# Reading the interface between a minibinder and a DUF433 protein

Target, a DUF433 domain-containing protein: MRHQAVKDKAPIHPYISRKKEICDGSPIIKRTRVRVIDIAIEYDRLGYSPDQIADAHPHLGLFQIHDALSYYYEHQEELDAEIASRKKALAELRREFVPKPEEPGE

Starting minibinder, 82 residues: QKHNYAFLVKDLENLADEAADYLLKNGIPFTKKIIAALYLYILERIREEYKKKMGGEEIPEDVAETMVLRALNMISDRLASQ

The two are predicted to dock like this:
Amino acid sequence: MRHQAVKDKAPIHPYISRKKEICDGSPIIKRTRVRVIDIAIEYDRLGYSPDQIADAHPHLGLFQIHDALSYYYEHQEELDAEIASRKKALAELRREFVPKPEEPGE
Amino acid sequence: QKHNYAFLVKDLENLADEAADYLLKNGIPFTKKIIAALYLYILERIREEYKKKMGGEEIPEDVAETMVLRALNMISDRLASQ
Repeated sequence: MRHQAVKDKAPIHPYISRKKEICDGSPIIKRTRVRVIDIAIEYDRLGYSPDQIADAHPHLGLFQIHDALSYYYEHQEELDAEIASRKKALAELRREFVPKPEEPGE
Repeated sequence: QKHNYAFLVKDLENLADEAADYLLKNGIPFTKKIIAALYLYILERIREEYKKKMGGEEIPEDVAETMVLRALNMISDRLASQ
């Protein structure tokens, strides 16, 4: 019986997991610290093909990459929001820690 | 519209590996201050490589920032693995 009517216990993705201790619970490829959003950025934002992604990740197989992309598109709204949030945080961090450089009598 | 930036993938990997190696060798923790410094370093290196390979053209800022995000994640992954 299916008791979870709502949501995001998605169809089985055998190579994806979430662990709160790893990457703040962001979905990852099992036994790695590679996030689903890392793969999504390369494919969807930087235009890499799955083969080029595999070349960039020598410890990953195409099956893991495919599973990550499938997961990404199934959860796309959530994961796009995470990507946007991380880019915003980096932009804020850049502004916070690139004030005026030190100007002493070096 | 999607653009293909795969011609920079090796440069990005090399930058991430070089940075991770440096942090590990020197026992430098991956703090917010270090992340900000790496952000600036990686961003400039990406701009230089893009400009060199694209005949002087400037990389779009959004793309460069996306590449920096990716590189910082690569560094974090290297640091977490033993």

The binder's N-terminal loop and helix 1 meet target L46, G47 and Y48. Helix 2 lies against target L90, L93, R94 and F97, while helix 3 spans an area that includes acidic D38 and E42, nonpolar I41 and basic K87.

All structures here are modeled, and the effects on binding are estimates that no experiment has tested. Each variant makes one swap in the baseline, the best design so far.

## Helices 2 and 3 near target L93, R94 and F97

Is predicted binding preserved, improved or reduced following E65K?

Result: Greatly reduced, so the baseline stands. Binder E65, in helix 3, has no steady target contact, yet with lysine there the complex cannot be modeled with confidence. Contacts do not explain this, although reversing the charge near target R94 may introduce repulsion.

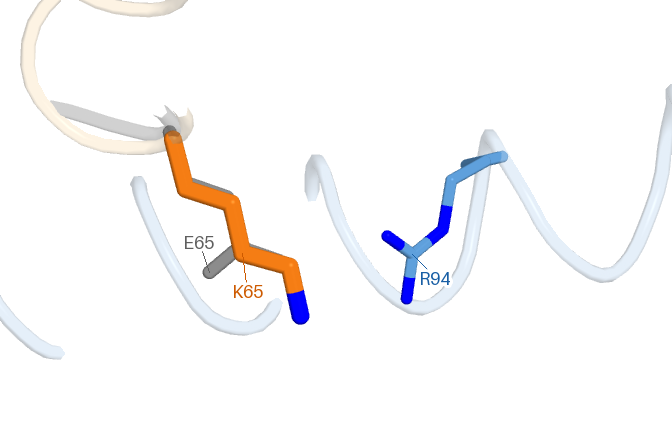
E65K near target R94, with the variant laid onto the baseline's pose, the old side chain gray, the new one orange and the target blue. In every panel, a dashed line is a polar contact in that particular model; the discussion ignores those that don't recur across predictions.

Can you tell whether I35F damages the interface?

Result: Yes, binding likely suffers badly, and the swap is dropped. Binder I35, in helix 2, rests against target L93, whereas the phenylalanine variant finds no reliable placement. Both side chains are nonpolar, which suggests that size and shape matter here.

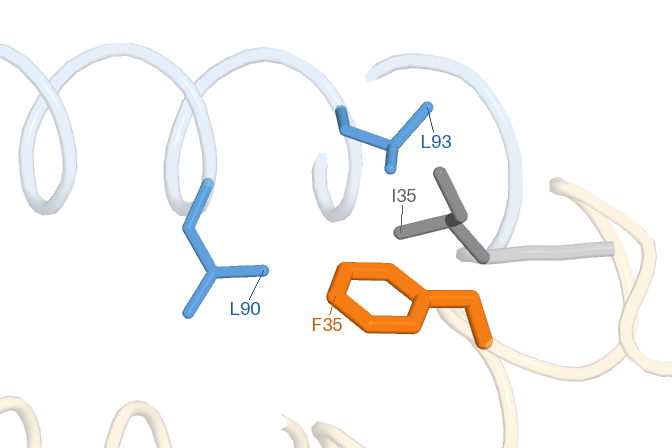
I35F with target L90 and L93.

Is K33I likely to be harmful to binding?

Result: No, it is likely neutral, and the baseline keeps K33. At this helix 2 position, lysine and isoleucine both lie against target F97. The contact probably relies on the hydrocarbon that either can offer an aromatic ring.

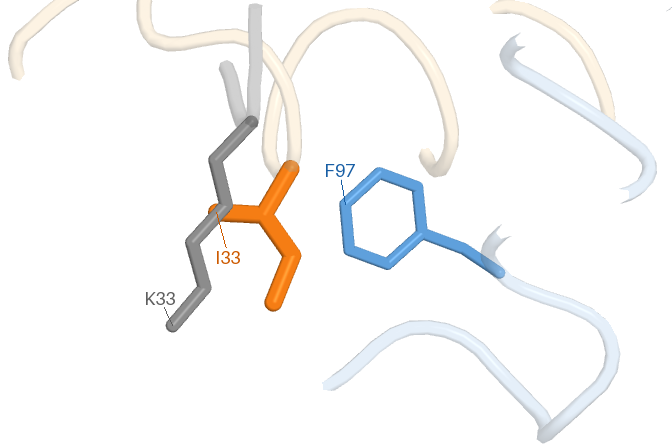
K33I with target F97.

## The margins of helices 1 and 3

Does N14K undermine what the baseline already does well?

Result: No, it is predicted to keep pace, and N14 stays. Neither side chain at this helix 1 position holds a target contact. Elsewhere, binder D77 comes close to the similarly charged target D38, at no evident net cost.

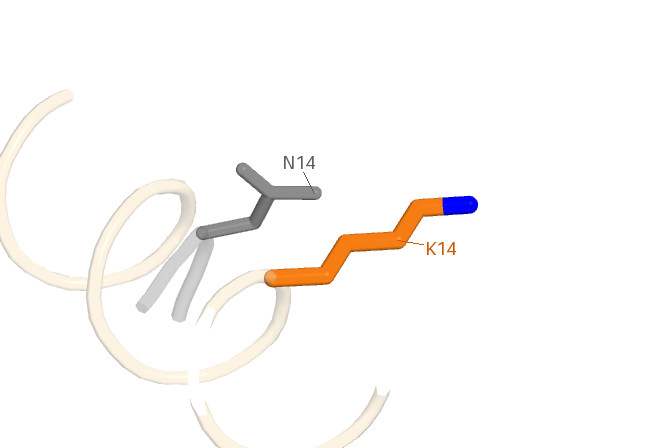
N14K, with no target residue close enough to draw.

Does A80G weaken or strengthen predicted binding?

Result: Neither; it is about steady, and A80 stays. Neither alanine nor glycine consistently touches the target from this spot late in helix 3, so there seems little to lose. Binder D77 again approaches target D38.

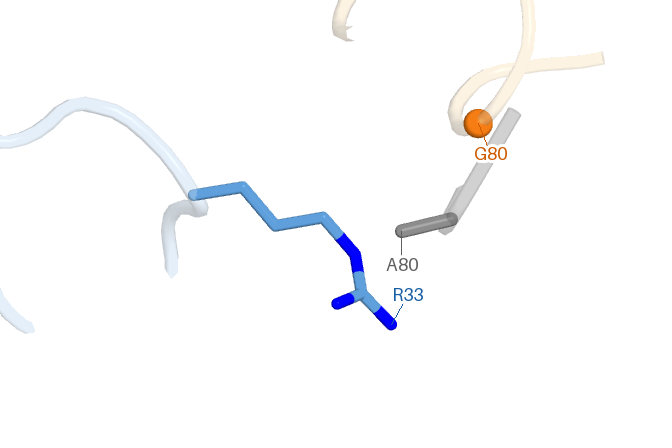
A80G with target R33.

## Contacts with target L93, Y48 and K87

How does I35D alter the interaction between binder and target?

Result: The predicted interaction is sharply diminished, and I35 stays. Isoleucine's contact with target L93 gives way to a complex with no dependable arrangement. Since both a charged side chain and a larger aromatic one fare badly, this position appears to need a suitably sized aliphatic group.

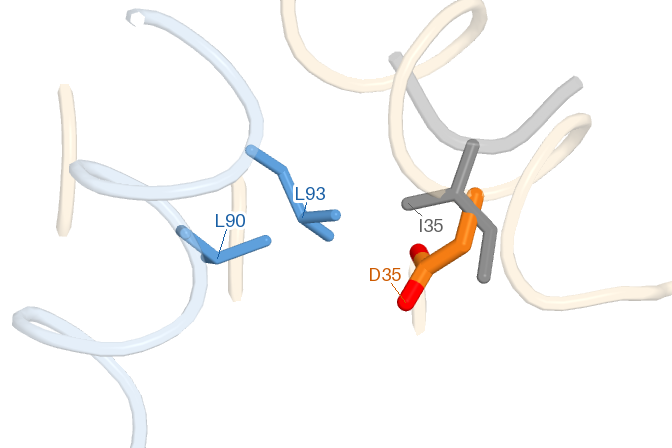
I35D with target L90 and L93.

Is predicted binding preserved, improved or reduced following A6I?

Result: Reduced, so the baseline keeps A6. This helix 1 alanine sits against target Y48, and isoleucine retains that contact while also reaching target Q52. The added contact does not account for the loss, but a bulky, branched side chain may disturb a close fit.

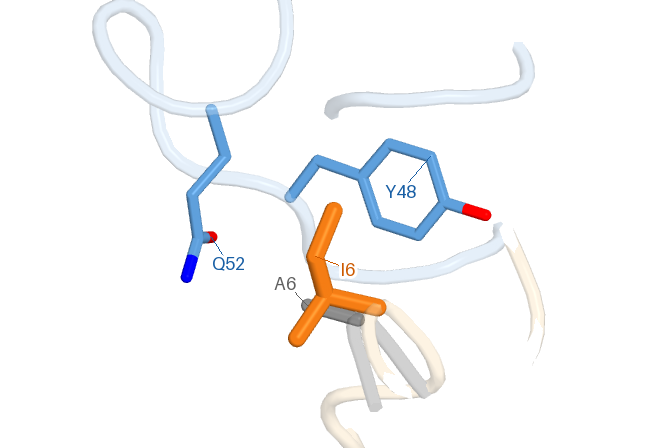
A6I with target Y48 and Q52.

Can you tell whether D62Q damages the interface?

Result: Yes, binding likely suffers, and the swap is dropped. Binder D62, in helix 3, forms a salt bridge with target K87, which neutral glutamine only grazes. Binder N4 and A6 gain contacts with target Q52, while binder R70 loses its packing against target E42. The missing charge pair is the most plausible cause.

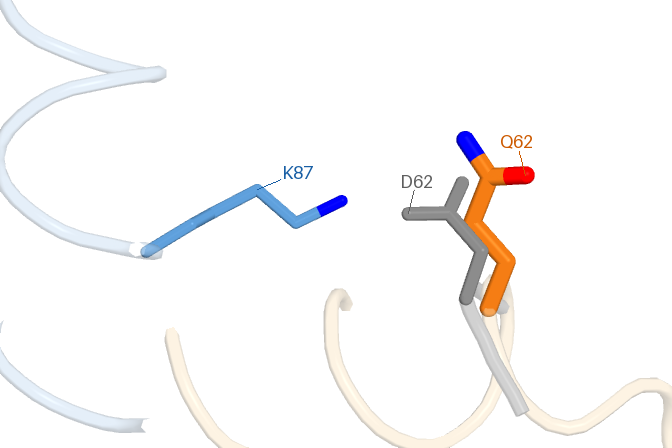
D62Q with target K87.

## Helix 1 beside target A56

Is E13H likely to be harmful to binding?

Result: No, it is likely beneficial, and this variant becomes the baseline. Binder E13 only brushes target A56, whereas histidine settles against it. The ring may fill the space better, and removing a negative charge near target E42 and D55 may also help.

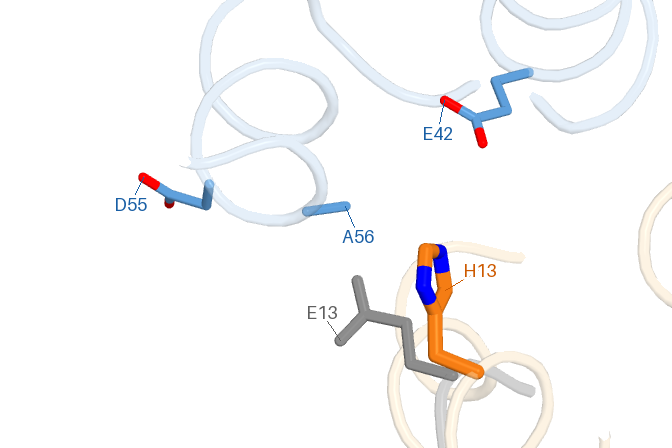
E13H with target E42, D55 and A56.

## Along helices 2 and 3

Does Y41D undermine what the baseline already does well?

Result: No, it is predicted to keep pace, but is not carried forward. Neither tyrosine nor aspartate makes a lasting target contact from this helix 2 position, which may explain the tolerance. Binder T66 loses its packing with target I41 without a clear penalty.

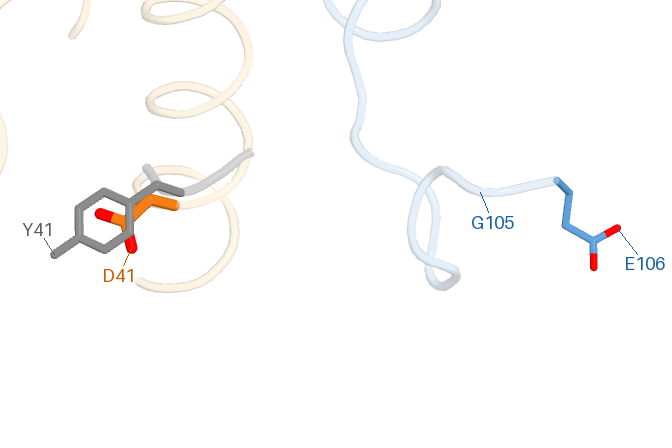
Y41D with target G105 and E106.

Does R70L weaken or strengthen predicted binding?

Result: It strengthens it, and R70L joins E13H in the baseline. Before the swap, binder R70 in helix 3 lies against target D38 and E42 and forms salt bridges with both. Leucine gives up the bridges but still touches both residues and adds target I41, while binder N73 gains packing against target D38. Charged groups pay a price for shedding water, so a snug nonpolar fit may be worth more here than the ion pairs.

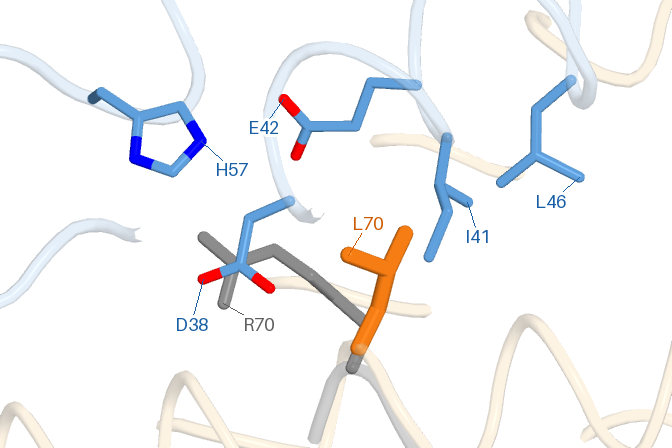
R70L with target D38, I41, E42, L46 and H57.

How does A36Y alter the interaction between binder and target?

Result: The predicted interaction is diminished, and A36 stays. This helix 2 alanine nestles against target L93 and F97, and tyrosine touches target R94 as well. Binder K32 gains a salt bridge with target E96, and binder D77 nears target D38. Despite the new contacts, the larger side chain may keep the helices from sitting comfortably together.

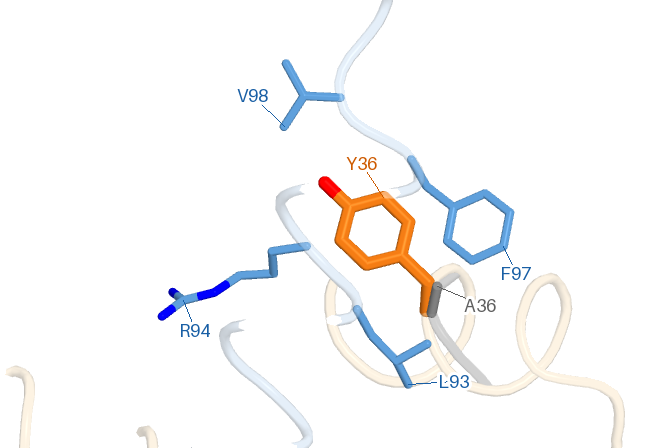
A36Y with target L93, R94, F97 and V98.

## Around target L46

Is predicted binding preserved, improved or reduced following V63A?

Result: Improved, so V63A enters the baseline. Binder V63, in helix 3, only skims target L46, and alanine has no steady target contact. Farther along the helix, D77 gains a salt bridge with target R35 while nearing target D38, and binder N73 loses its hydrogen bond to R35. The smaller side chain may let the helix settle differently, but its own contacts do not explain the gain.

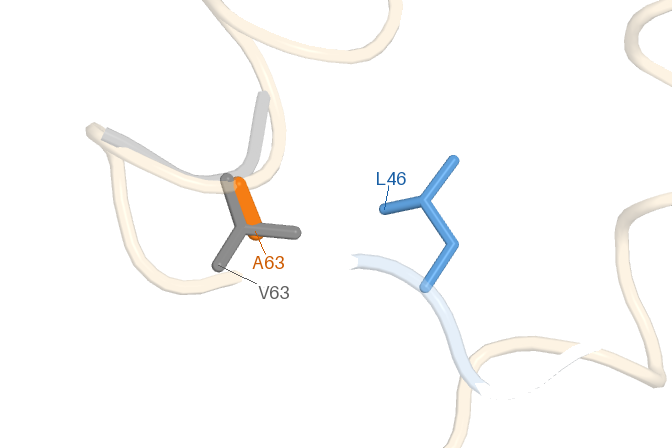
V63A with target L46.

Can you tell whether H3P damages the interface?

Result: No, binding likely holds, and the baseline keeps H3. In the binder's N-terminal loop, histidine makes only glancing contact with target R45 and L46. Proline does the same and also brushes target G47, so neither side chain seems to contribute much.

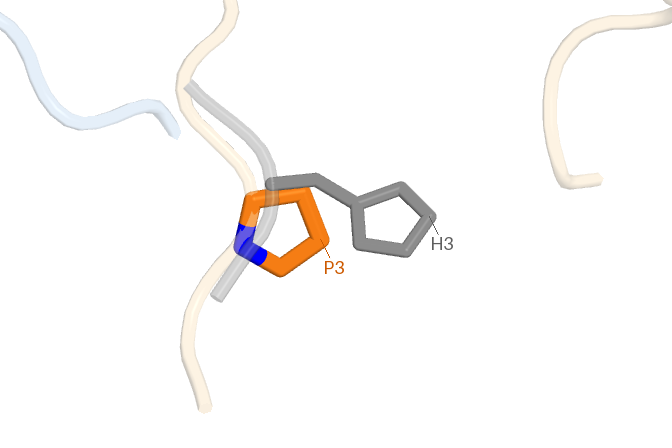
H3P, with no target residue close enough to draw.

## The aromatic contacts, target F97 and Y48

Is A36L likely to be harmful to binding?

Result: Yes, it is likely harmful, and the swap is dropped. Binder A36 now touches only target F97, and leucine adds target R94. Around that arginine, binder E65 gains a salt bridge, binder R47 brings a like charge close, and binder L40 loses contact. Binder K32 also comes away from F97. As with tyrosine, the extra bulk appears to disrupt a fit that suits alanine.

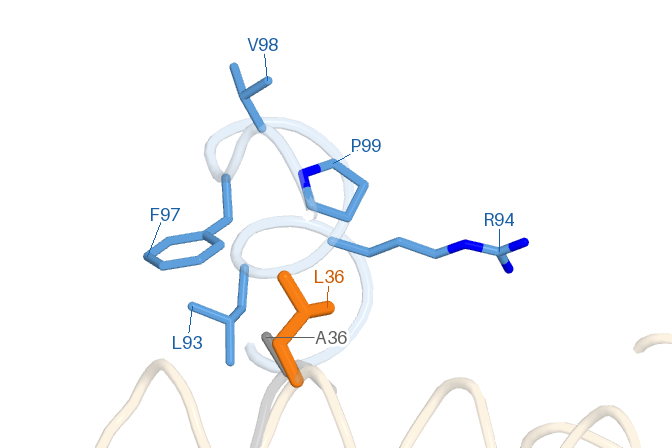
A36L with target L93, R94, F97, V98 and P99.

Does V9A undermine what the baseline already does well?

Result: No, it is predicted to keep pace, and V9 stays. Valine and alanine both reach target Y48 from helix 1, so a methyl group seems enough for this contact.

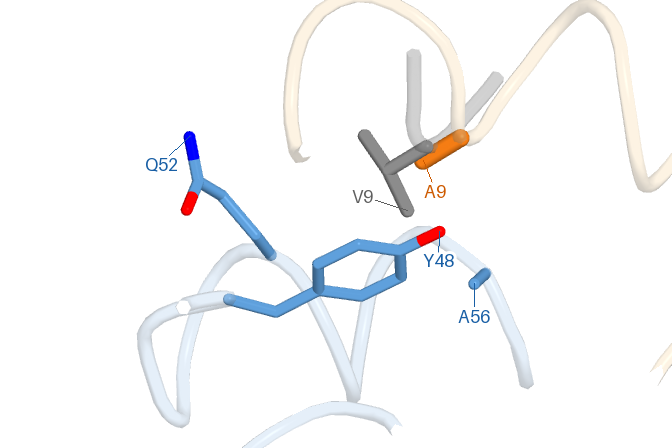
V9A with target Y48, Q52 and A56.

## The whole interface

The best design carries E13H, R70L and V63A, and its predicted binding is far better than that of the starting design.

Final sequence: QKHNYAFLVKDLHNLADEAADYLLKNGIPFTKKIIAALYLYILERIREEYKKKMGGEEIPEDAAETMVLLALNMISDRLASQ

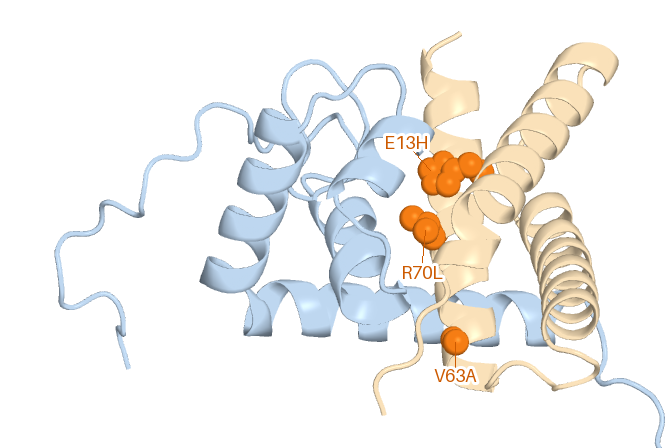
The final complex, with the target pale blue, the binder pale orange and the side chains that differ from the start shown as orange spheres.

Along target L90, L93, R94 and F97, the predictions favor close packing by binder helix 2. That means aliphatic I35 and small A36, accompanied by K32, Y39, L40 and either lysine or isoleucine at 33.

On binder helix 3, they favor an acidic residue at 62 to pair with target K87, alanine over valine at 63, and leucine over arginine at 70, even beside target D38 and E42. Binder T66, M67, L69 and L72 extend the packing, while N73 hydrogen-bonds to target D38 and D77 pairs with target R35, although no swap tests these positions.

Near the binder's N-terminus, the Y5 backbone hydrogen-bonds to that of target L46, and small nonpolar side chains at 6 and 9 meet target Y48. Histidine is favored over glutamate at 13, where in the final model it rests on target A56 and H57 and hydrogen-bonds to E42 and the A56 backbone.

The predictions argue against extra bulk at binder positions 6 and 36, an aromatic or acidic side chain at 35, loss of the charge at 62, and lysine at 65.